# Nanobody variants against the flavoprotein NrdI

Target, the class Ib ribonucleoside-diphosphate reductase assembly flavoprotein NrdI from Bacillaceae: MLIVAYASLTGNVRRFIASLDGFESIEISSDTVIKSPFVLITYTTGKGQTPREVVHFLERGDNSKNLKGVIGSGNRNWGRNFCKGAKSVSSFYNVPLIHEFEMSGSLDDISIVTDKLKELKGRCKIDKMDTTE

Starting binder, a 120-residue nanobody (VHH): EVQLLESGGGEVQPGGSLRLSCAASGFTFSGSKLSWYRQAPGKQREWVSVIFTNGRTNYAESVKGRFTISRDNAKNTLYLQMSSLRAEDTAVYYCARIPFMSDGKELLSWGQGTLVTVKP

Backbone model:
């Protein structure tokens, strides 16, 4: 099972998630624990940073061991900071930057992400990689 | 508080092998990005190897194929297996934990170091 974990500030990511079909999703908080393989969808803060709730979630316990990739929501008007929050996660944890989309995403973005998540879901060997708490 | 204690250093002949250990406490070991650095006399500290939380590894070009980083999460211990050692590998070796920071800056937590001397 592949989970879609996400952070949303202004609703853009939340609206994107609402258009994804066939995946369980979890909006992360300070207390979130995910023991299954997951992909993270995150926005970038106004300072070009990974949101603090994302940093805390990924540093919590063993959450980052289950991170399989990251997707970014951003605003192209920010230039070099476009999706930098997601890019930083991808670089730090050495996981794929699966996709970047603007705001709440287009129909093309939904189609691309859906296809990539289905591919990733098919490759996950969840039964052999689970660790108990 | 983060504590890192390196051991296993010593003197060795060229072509020899050593295994370094780093005992860790004060953080969630299995969920941490961990690394080895080294500092030769008169030189800046340099990156040697990293092991990511997902188990993937990477190496500086100068040590690739000769050094192997690994971890034992049950013992909270990071290892560096060094083989085919050369004089230029002489250095103090440091274990490091790399926390994820929202601004992307890496403020490493360091151990005290263990000296490896490869005799010419």
């Amino acid at each position: 099972m592949l989970i879609v974990a996400y952070a949303s500030l202004t609703g853009n990511v939340r609206r994107f998630i609402a258009s994804l079909d066939g995946f369980e999703s979890i909006e992360i908080s300070s207390d979130t624990v995910i023991k299954s393989p997951f992909v993270l969808i995150t926005y970038t803060t106004g300072k070009g940073q990974t949101p603090r709730e994302v940093v805390h979630f990924l540093e919590r316990g063993d959450n980052s061991k289950n991170l399989k990739g990251v997707i970014g929501s951003g605003n192209r008007n920010w230039g070099r900071n476009f999706c930098k929050g997601a890019k930083s996660v991808s670089s730090f944890y050495n996981v794929p930057l699966i996709h970047e989309f603007e705001m709440s995403g287009s129909l093309d973005d939904i189609s691309i992400v859906t296809d990539k998540l289905k591919e990733l879901k098919g490759r996950c060997k969840i039964d052999k990689m689970d660790t108990t708490e | 508080e983060v504590q890192l204690l390196e051991s296993g250093g010593g003197e060795v002949q060229p072509g020899g092998s050593l295994r370094l250990s780093c005992a860790a406490s004060g953080f969630t070991f299995s969920g941490s990005k961990l690394s080895w650095y080294r500092q030769a006399p008169g030189k800046q500290r340099e990156w040697v190897s990293v092991i990511f939380t997902n188990g993937r590894t990477n190496y500086a070009e100068s040590v690739k194929g000769r050094f192997t980083i690994s971890r034992d999460n049950a013992k909270n211990t990071l290892y560096l297996q060094m083989s085919s050692l050369r004089a230029e590998d002489t250095a103090v070796y440091y274990c490091a934990r790399i926390p994820f920071m929202s601004d992307g800056k890496e403020l490493l937590s360091w151990g005290q170091g263990t000296l490896v001397t490869v005799k010419p």

The site spans helices and loops in two stretches of the target, Gln49 to Lys65 and Ser88 to Val95. It mixes nonpolar and aromatic side chains (Val55, Val89, Phe92, Tyr93) with polar and acidic ones (Glu59, Asp62, Ser64, Asn94). Numbering runs sequentially along each chain and follows no antibody scheme.

All structures and binding effects here are computed predictions, not experimental findings. Each variant is built on and compared with the template, meaning the best design so far, initially the starting binder.

## CDR2 against target Phe92 to Asn94

The edit p.Phe52Leu replaces a CDR2 ring that rests against target Phe92, Tyr93 and Asn94. Against the template, it is predicted to leave the nanobody a far poorer binder. No reliable bound arrangement emerges, so there are no new contacts to read. Leucine is still hydrophobic, which suggests that the size or flatness of the ring matters.

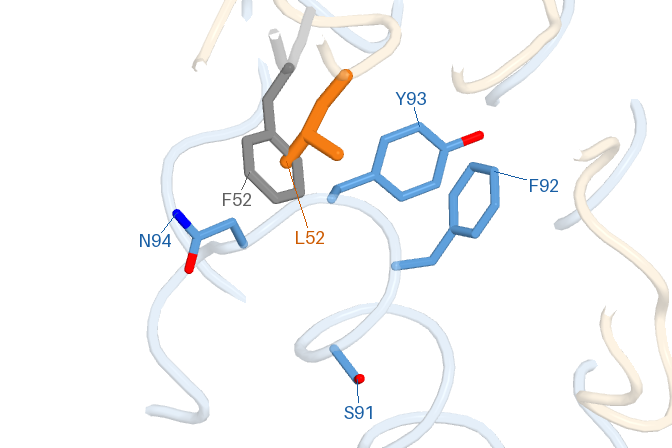
The p.Phe52Leu edit, with the old side chain in gray, the new one in orange, and target Ser91, Phe92, Tyr93 and Asn94 in blue. Only one of the repeated predictions is pictured each time, with dashes for its possible hydrogen bonds; only those that persist from model to model count as bonds in the text.

With p.Phe52Thr, the same ring on target Phe92, Tyr93 and Asn94 gives way to a small, branched side chain with a hydroxyl. The complex is expected to form far less readily, and the binder cannot be placed with confidence. Like leucine, threonine probably cannot supply the broad face that suits these aromatic neighbours.

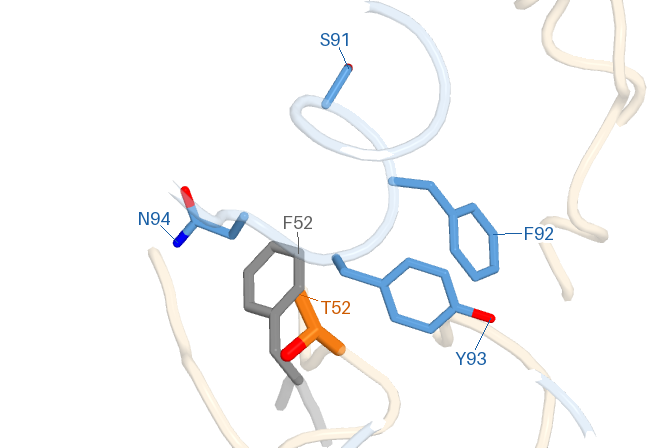
The p.Phe52Thr edit beside target Ser91, Phe92, Tyr93 and Asn94.

## The CDR3 contact patch and the flanking loops

The edit p.Phe100Leu alters a CDR3 residue nestled among target Thr50, Val55, Leu58, Glu59, Ser88, Val89, Phe92 and Tyr93, with its backbone hydrogen-bonded to Glu59. The prediction is a large regression from the template. The binding geometry is unresolved, but leucine plausibly underfills this largely nonpolar pocket.

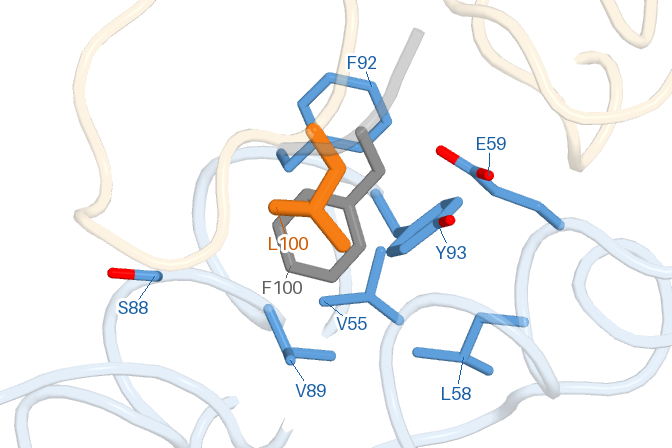
The p.Phe100Leu edit among target Val55, Leu58, Val89, Phe92 and Tyr93.

The paired edits p.Arg97Met and p.Phe100Asn replace the arginine that forms a salt bridge with target Glu59 and the ring in the pocket. This variant is modelled to bind the target far worse, with no trustworthy complex. A small polar amide probably suits the pocket poorly, though its effect cannot be separated from the loss of the positive charge.

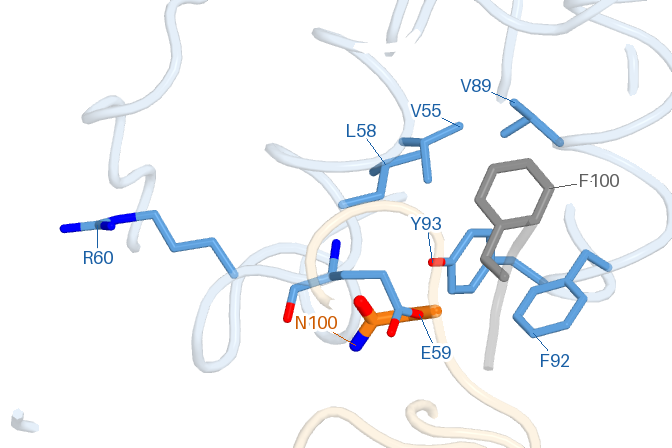
The p.Phe100Asn edit, laid onto the template's pose, near target Val55, Glu59, Phe92 and Tyr93.

Together, p.Ser30Ala and p.Ile98Val remove a CDR1 hydroxyl that hydrogen-bonds to target Asp62 and shorten a CDR3 side chain lying against target Phe92. The variant shows a large loss in computed affinity, and its position on the target is uncertain. Each edit removes very little, so one or both contacts may depend on a close fit.

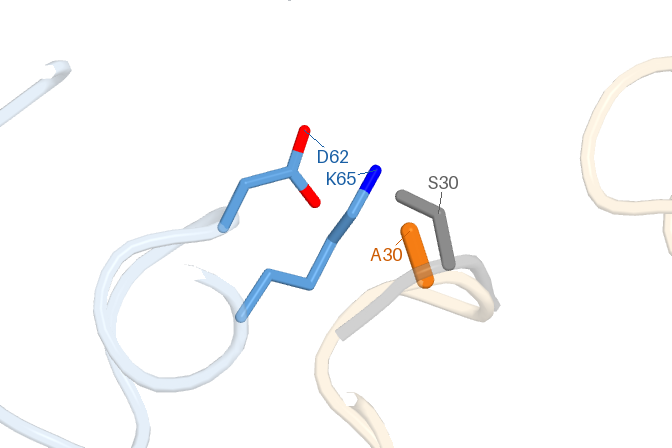
The p.Ser30Ala edit, overlaid on the template's pose, with target Asp62 and Lys65.

The edit p.Phe100Tyr adds a hydroxyl to the ring held by target Val55, Leu58, Val89 and their neighbours. In this variant, predicted recognition of the target is far poorer. No dependable pose is found. The pocket may lack either the room or a hydrogen-bond partner for the hydroxyl, so being aromatic appears not to be enough.

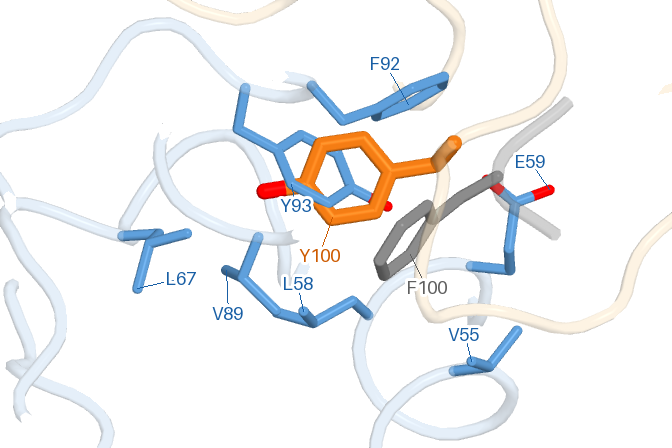
The p.Phe100Tyr edit, laid onto the template's pose, among target Val55, Leu58, Leu67, Val89 and Tyr93.

In CDR2, p.Asn54Asp turns an amide that only grazes target Tyr93, Asn94 and Val95 into an acid. Against the template, this is predicted to make a much poorer binder, with no settled placement. The light original contacts do not explain so large an effect. Possibly aspartate, charged and unable to donate a side-chain hydrogen bond, sits badly near the target's backbone carbonyls.

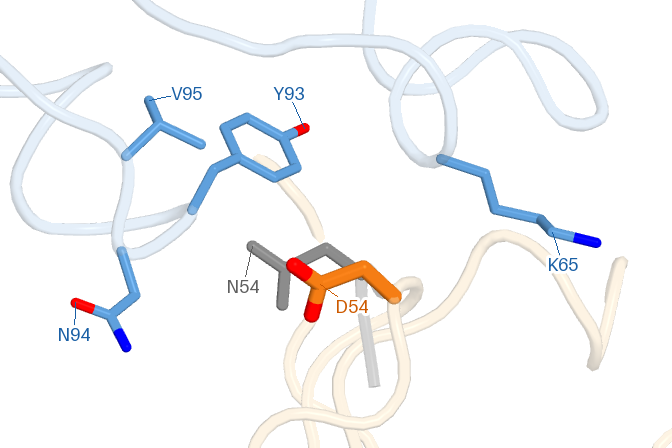
The p.Asn54Asp edit, superposed on the template's pose, beside target Lys65, Tyr93, Asn94 and Val95.

The edit p.Ile98Tyr puts a large ring in place of the isoleucine that leans on target Phe92. With this edit, the complex is expected to form much less readily. Its structure cannot be predicted with confidence. The space beside target Phe92 may suit a compact aliphatic group and be too tight for tyrosine.

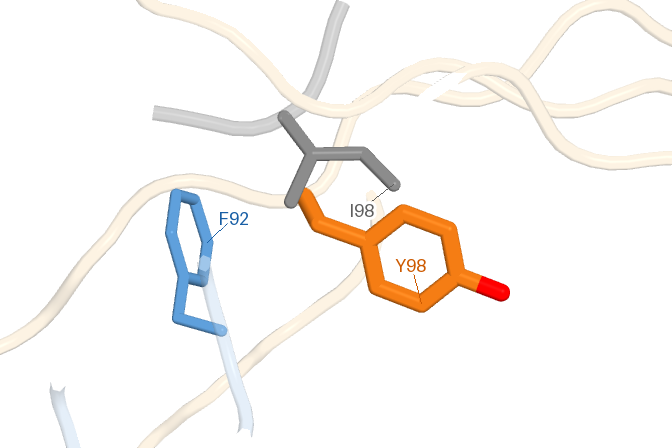
The p.Ile98Tyr edit next to target Phe92.

The edits p.Pro99Asn and p.Phe100Val change adjacent CDR3 residues: a proline that brushes target Glu59 and Phe92, and the phenylalanine in the pocket. The computed result is a steep regression from the template, without a credible bound pose. Valine is probably too short for the pocket, in line with leucine, although removing the proline may also change the loop.

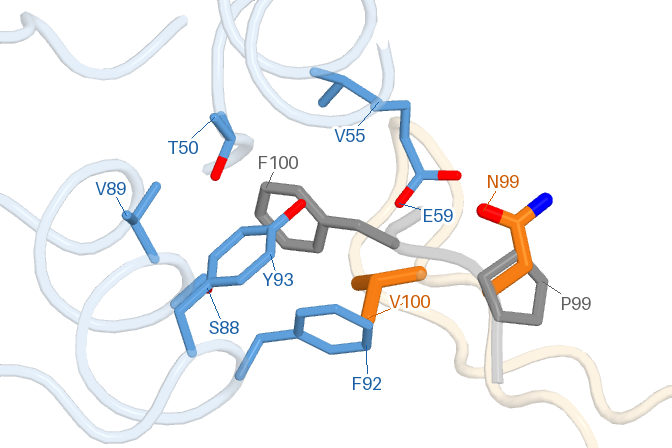
The p.Pro99Asn and p.Phe100Val edits, laid onto the template's pose, with target Val55, Glu59, Val89 and Phe92.

With p.Ile98Asp, a carboxylate replaces the hydrocarbon that touches target Phe92. The variant is predicted to bind the target far worse, and no reliable contacts can be assigned. Holding a charge against a nonpolar ring likely strips it of water with little in return. Together with the tyrosine result, this suggests that both shape and hydrophobicity count here.

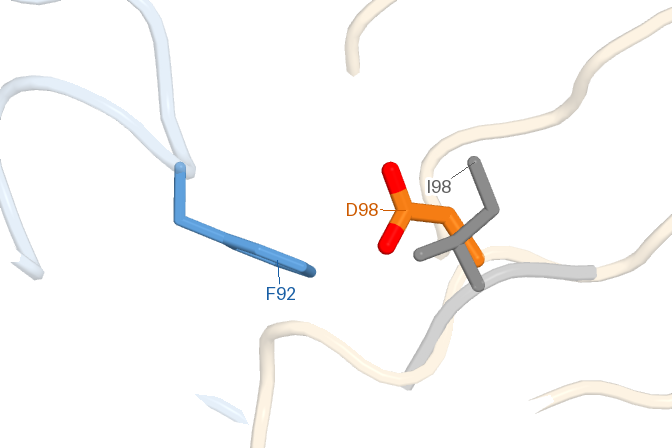
The p.Ile98Asp edit, overlaid on the template's pose, beside target Phe92.

The pair p.Ser30Ile and p.Asn54Pro replaces the serine bonded to target Asp62 and the asparagine that skims target Tyr93 to Val95. Modelled affinity for the target falls sharply, and the binding mode is left undefined. Isoleucine cannot make the serine's hydrogen bond, and proline may distort the CDR2 turn. Either could be responsible.

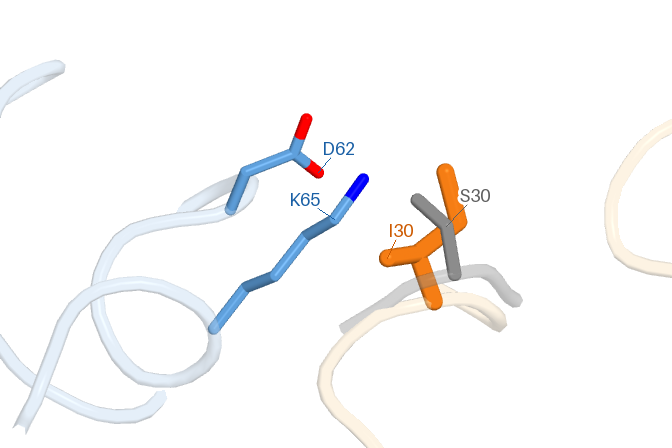
The p.Ser30Ile edit near target Asp62 and Lys65.

## The periphery and the target loop at Gln49 and Thr50

The edits p.Arg56Gly and p.Leu108Ala trim a CDR2 arginine that scarcely reaches target Asn94 and a CDR3 leucine with no lasting target contact. In this variant, predicted recognition of the target is better, and both edits enter the template. Neither new residue holds a contact with the target, but binder Ser102 gains a hydrogen bond to the backbone of target Thr50. The benefit may be indirect, through how the loops settle, and cannot be assigned to either edit alone.

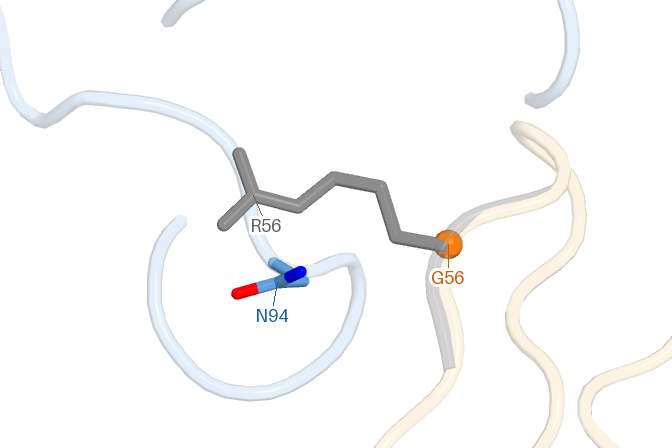
The p.Arg56Gly edit with target Asn94.

The edits p.Ser102Asp and p.Asp103Glu alter two CDR3 residues that lie against target Gln49. Binder Ser102 also bonds to the backbone of target Thr50 through both its backbone and its hydroxyl. Against the template, the pair is predicted to leave a far poorer binder.

Binder Asp102 still meets target Gln49 and hydrogen-bonds to target Thr50 and Ser88, but the backbone-to-backbone bond is gone, and binder Glu103 has no stable contact. Elsewhere the binder loses Thr53 packing on target Ser64, the Arg97 bridge to target Glu59, and Ile98 packing on target Phe92. These scattered losses suggest that the binder shifts on the site.

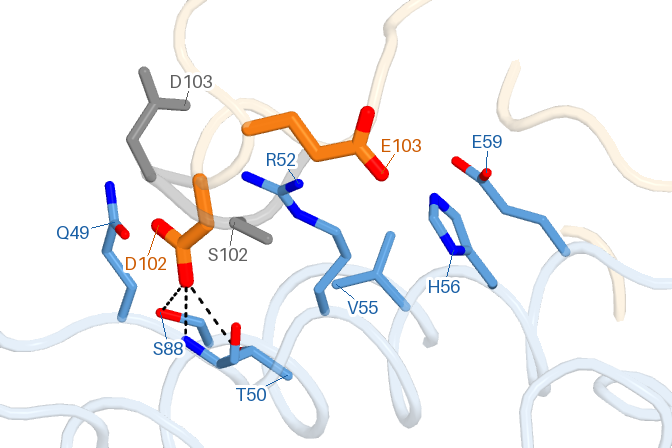
The p.Ser102Asp and p.Asp103Glu edits near target Gln49, Thr50, Arg52 and Ser88.

## The polar edge from target Glu59 to Lys65

The pair p.Ser30His and p.Thr53Asp replaces the serine bonded to target Asp62 and a CDR2 threonine that hydrogen-bonds to target Ser64 while touching both Ser64 and Lys65. The complex is expected to form far less readily, and no convincing pose results. Histidine may be too bulky, or the added acid may be repelled by target Asp62. The pairing leaves the cause open.

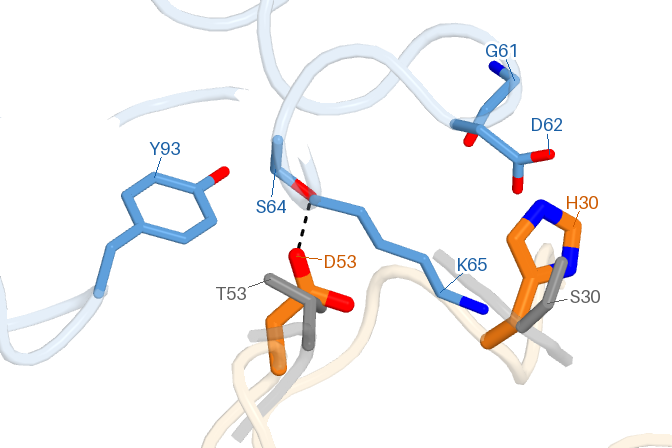
The p.Ser30His and p.Thr53Asp edits with target Gly61, Asp62, Ser64 and Lys65.

The edits p.Thr28Asn and p.Pro99Val change a CDR1 threonine resting on target Gly61 and the proline in faint contact with target Glu59 and Phe92. The prediction is an improvement on the template, and both are carried forward.

Binder Asn28 hydrogen-bonds to the backbone of target Gly61 and to target Asp62, while binder Val99 stays at the margin. Binder Glu106 now lies against target Phe92. In exchange, the binder gives up Thr53 packing on target Ser64, the Arg97 bridge to target Glu59, and the Phe100 contact with target Leu58. The amide's new bonds plausibly help offset these losses, though neither edit is tested alone.

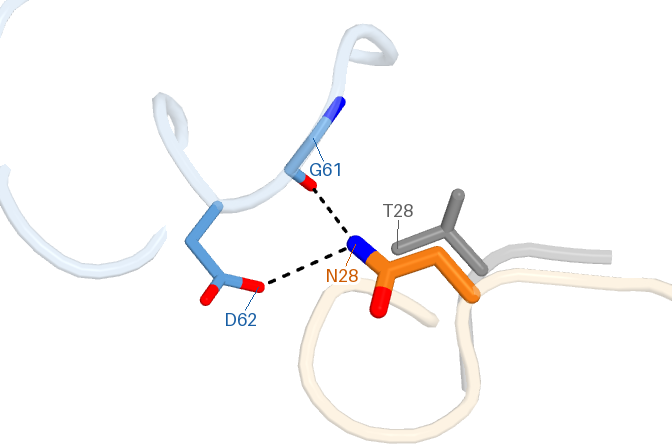
The p.Thr28Asn edit beside target Gly61 and Asp62.

## Around target Phe92 and Arg52

The edit p.Val99Tyr enlarges a CDR3 residue that only brushes target Glu59 and Phe92. The variant is modelled to bind the target better and becomes the template. Tyrosine touches the same residues just as lightly, so direct contact does not explain the gain. The salt bridge from binder Arg97 to target Glu59 returns, hinting that tyrosine favors a useful loop shape.

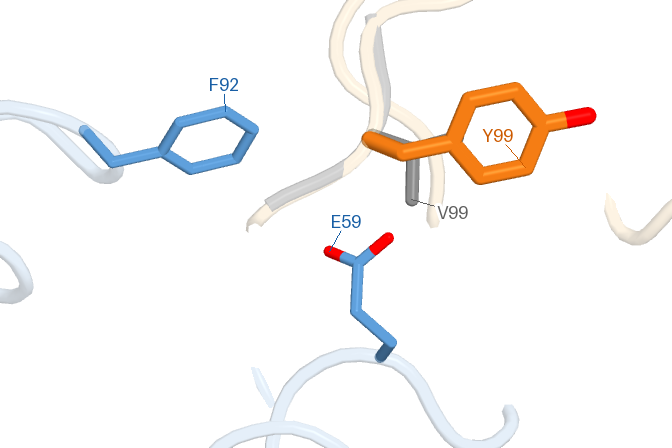
The p.Val99Tyr edit with target Glu59 and Phe92.

With p.Phe52Lys, a flexible, positively charged chain replaces the CDR2 ring on target Phe92, Tyr93 and Asn94. The variant shows a large loss in predicted affinity and has no well-defined place on the target. As with leucine and threonine, the missing flat ring is the likely cause, and the charge may add to the cost.

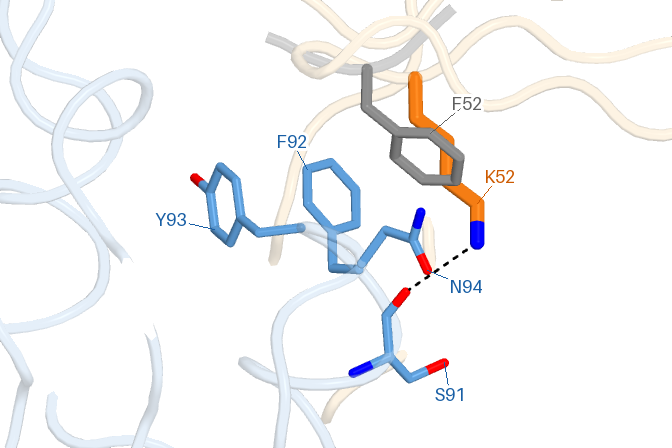
The p.Phe52Lys edit beside target Ser91, Phe92, Tyr93 and Asn94.

The edits p.Tyr99Asn and p.Ser102Arg replace the tyrosine that grazes target Glu59 and Phe92 and the serine that contacts target Gln49 and bonds to the Thr50 backbone. In this variant, computed recognition of the target is poorer, so the template stands.

Binder Asn99 only skims target Phe92. Binder Arg102 keeps the contact with target Gln49 and the backbone pairing with target Thr50, but lacks the hydroxyl's bond and presses against the like-charged target Arg52. Binder Asn28 trades its packing on target Gly61 and its bond to target Asp62 for a bond to the target Glu59 backbone, and the binder's Arg97 salt bridge is lost. Charge repulsion and a changed loop shape may both contribute.

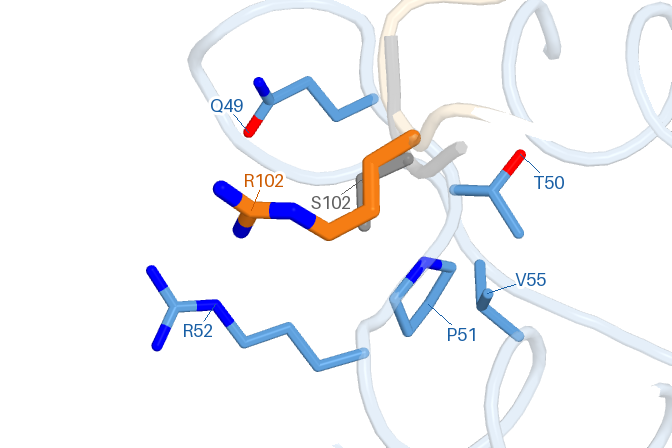
The p.Ser102Arg edit near target Gln49, Thr50, Pro51, Arg52 and Val55.

## The whole interface

The best design of the series carries p.Thr28Asn, p.Arg56Gly, p.Pro99Tyr and p.Leu108Ala. It is predicted to bind far better than the starting nanobody, and its interface is modelled with confidence.

Best design: EVQLLESGGGEVQPGGSLRLSCAASGFNFSGSKLSWYRQAPGKQREWVSVIFTNGGTNYAESVKGRFTISRDNAKNTLYLQMSSLRAEDTAVYYCARIYFMSDGKELASWGQGTLVTVKP

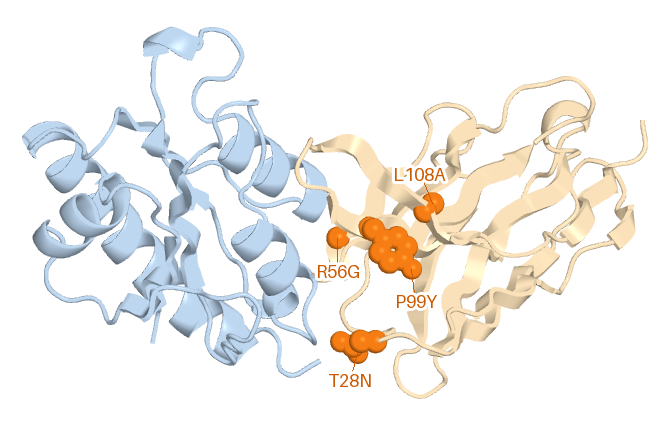
The whole complex, with the target in pale blue, the binder in pale orange and the side chains that differ from the start as orange spheres.

The predictions favor a hydrophobic centre built around target Phe92 and Tyr93. Binder position 100 needs phenylalanine to fill the pocket, since even leucine and tyrosine fare far worse. Binder position 52 also favors phenylalanine, although no other aromatic is tried there, and position 98 favors isoleucine over a large ring or an acid. Binder Lys33 and Glu106 add packing on target Phe92 but are never varied.

Around that centre, the predictions favor small, neutral hydrogen-bonding side chains on the binder: Asn28 and Ser30 for target Asp62, Thr53 for target Ser64, Asn54 for the backbone of target Asn94, and Ser102 for the backbone of target Thr50. Of these, only Asn54 is tested by a single edit. Binder Arg97 complements target Glu59, though one variant improves while losing that bridge. Binder positions with little direct contact also count, with tyrosine favored at 99, and glycine at 56 together with alanine at 108.

The predictions argue against shrinking either binder phenylalanine, adding polarity in the pocket, or placing an acid at binder position 54 or 98. On the less certain evidence of paired edits, they also disfavor giving up the binder's Ser30 hydroxyl, or putting a charge of either sign at position 102, where a positive side chain meets target Arg52.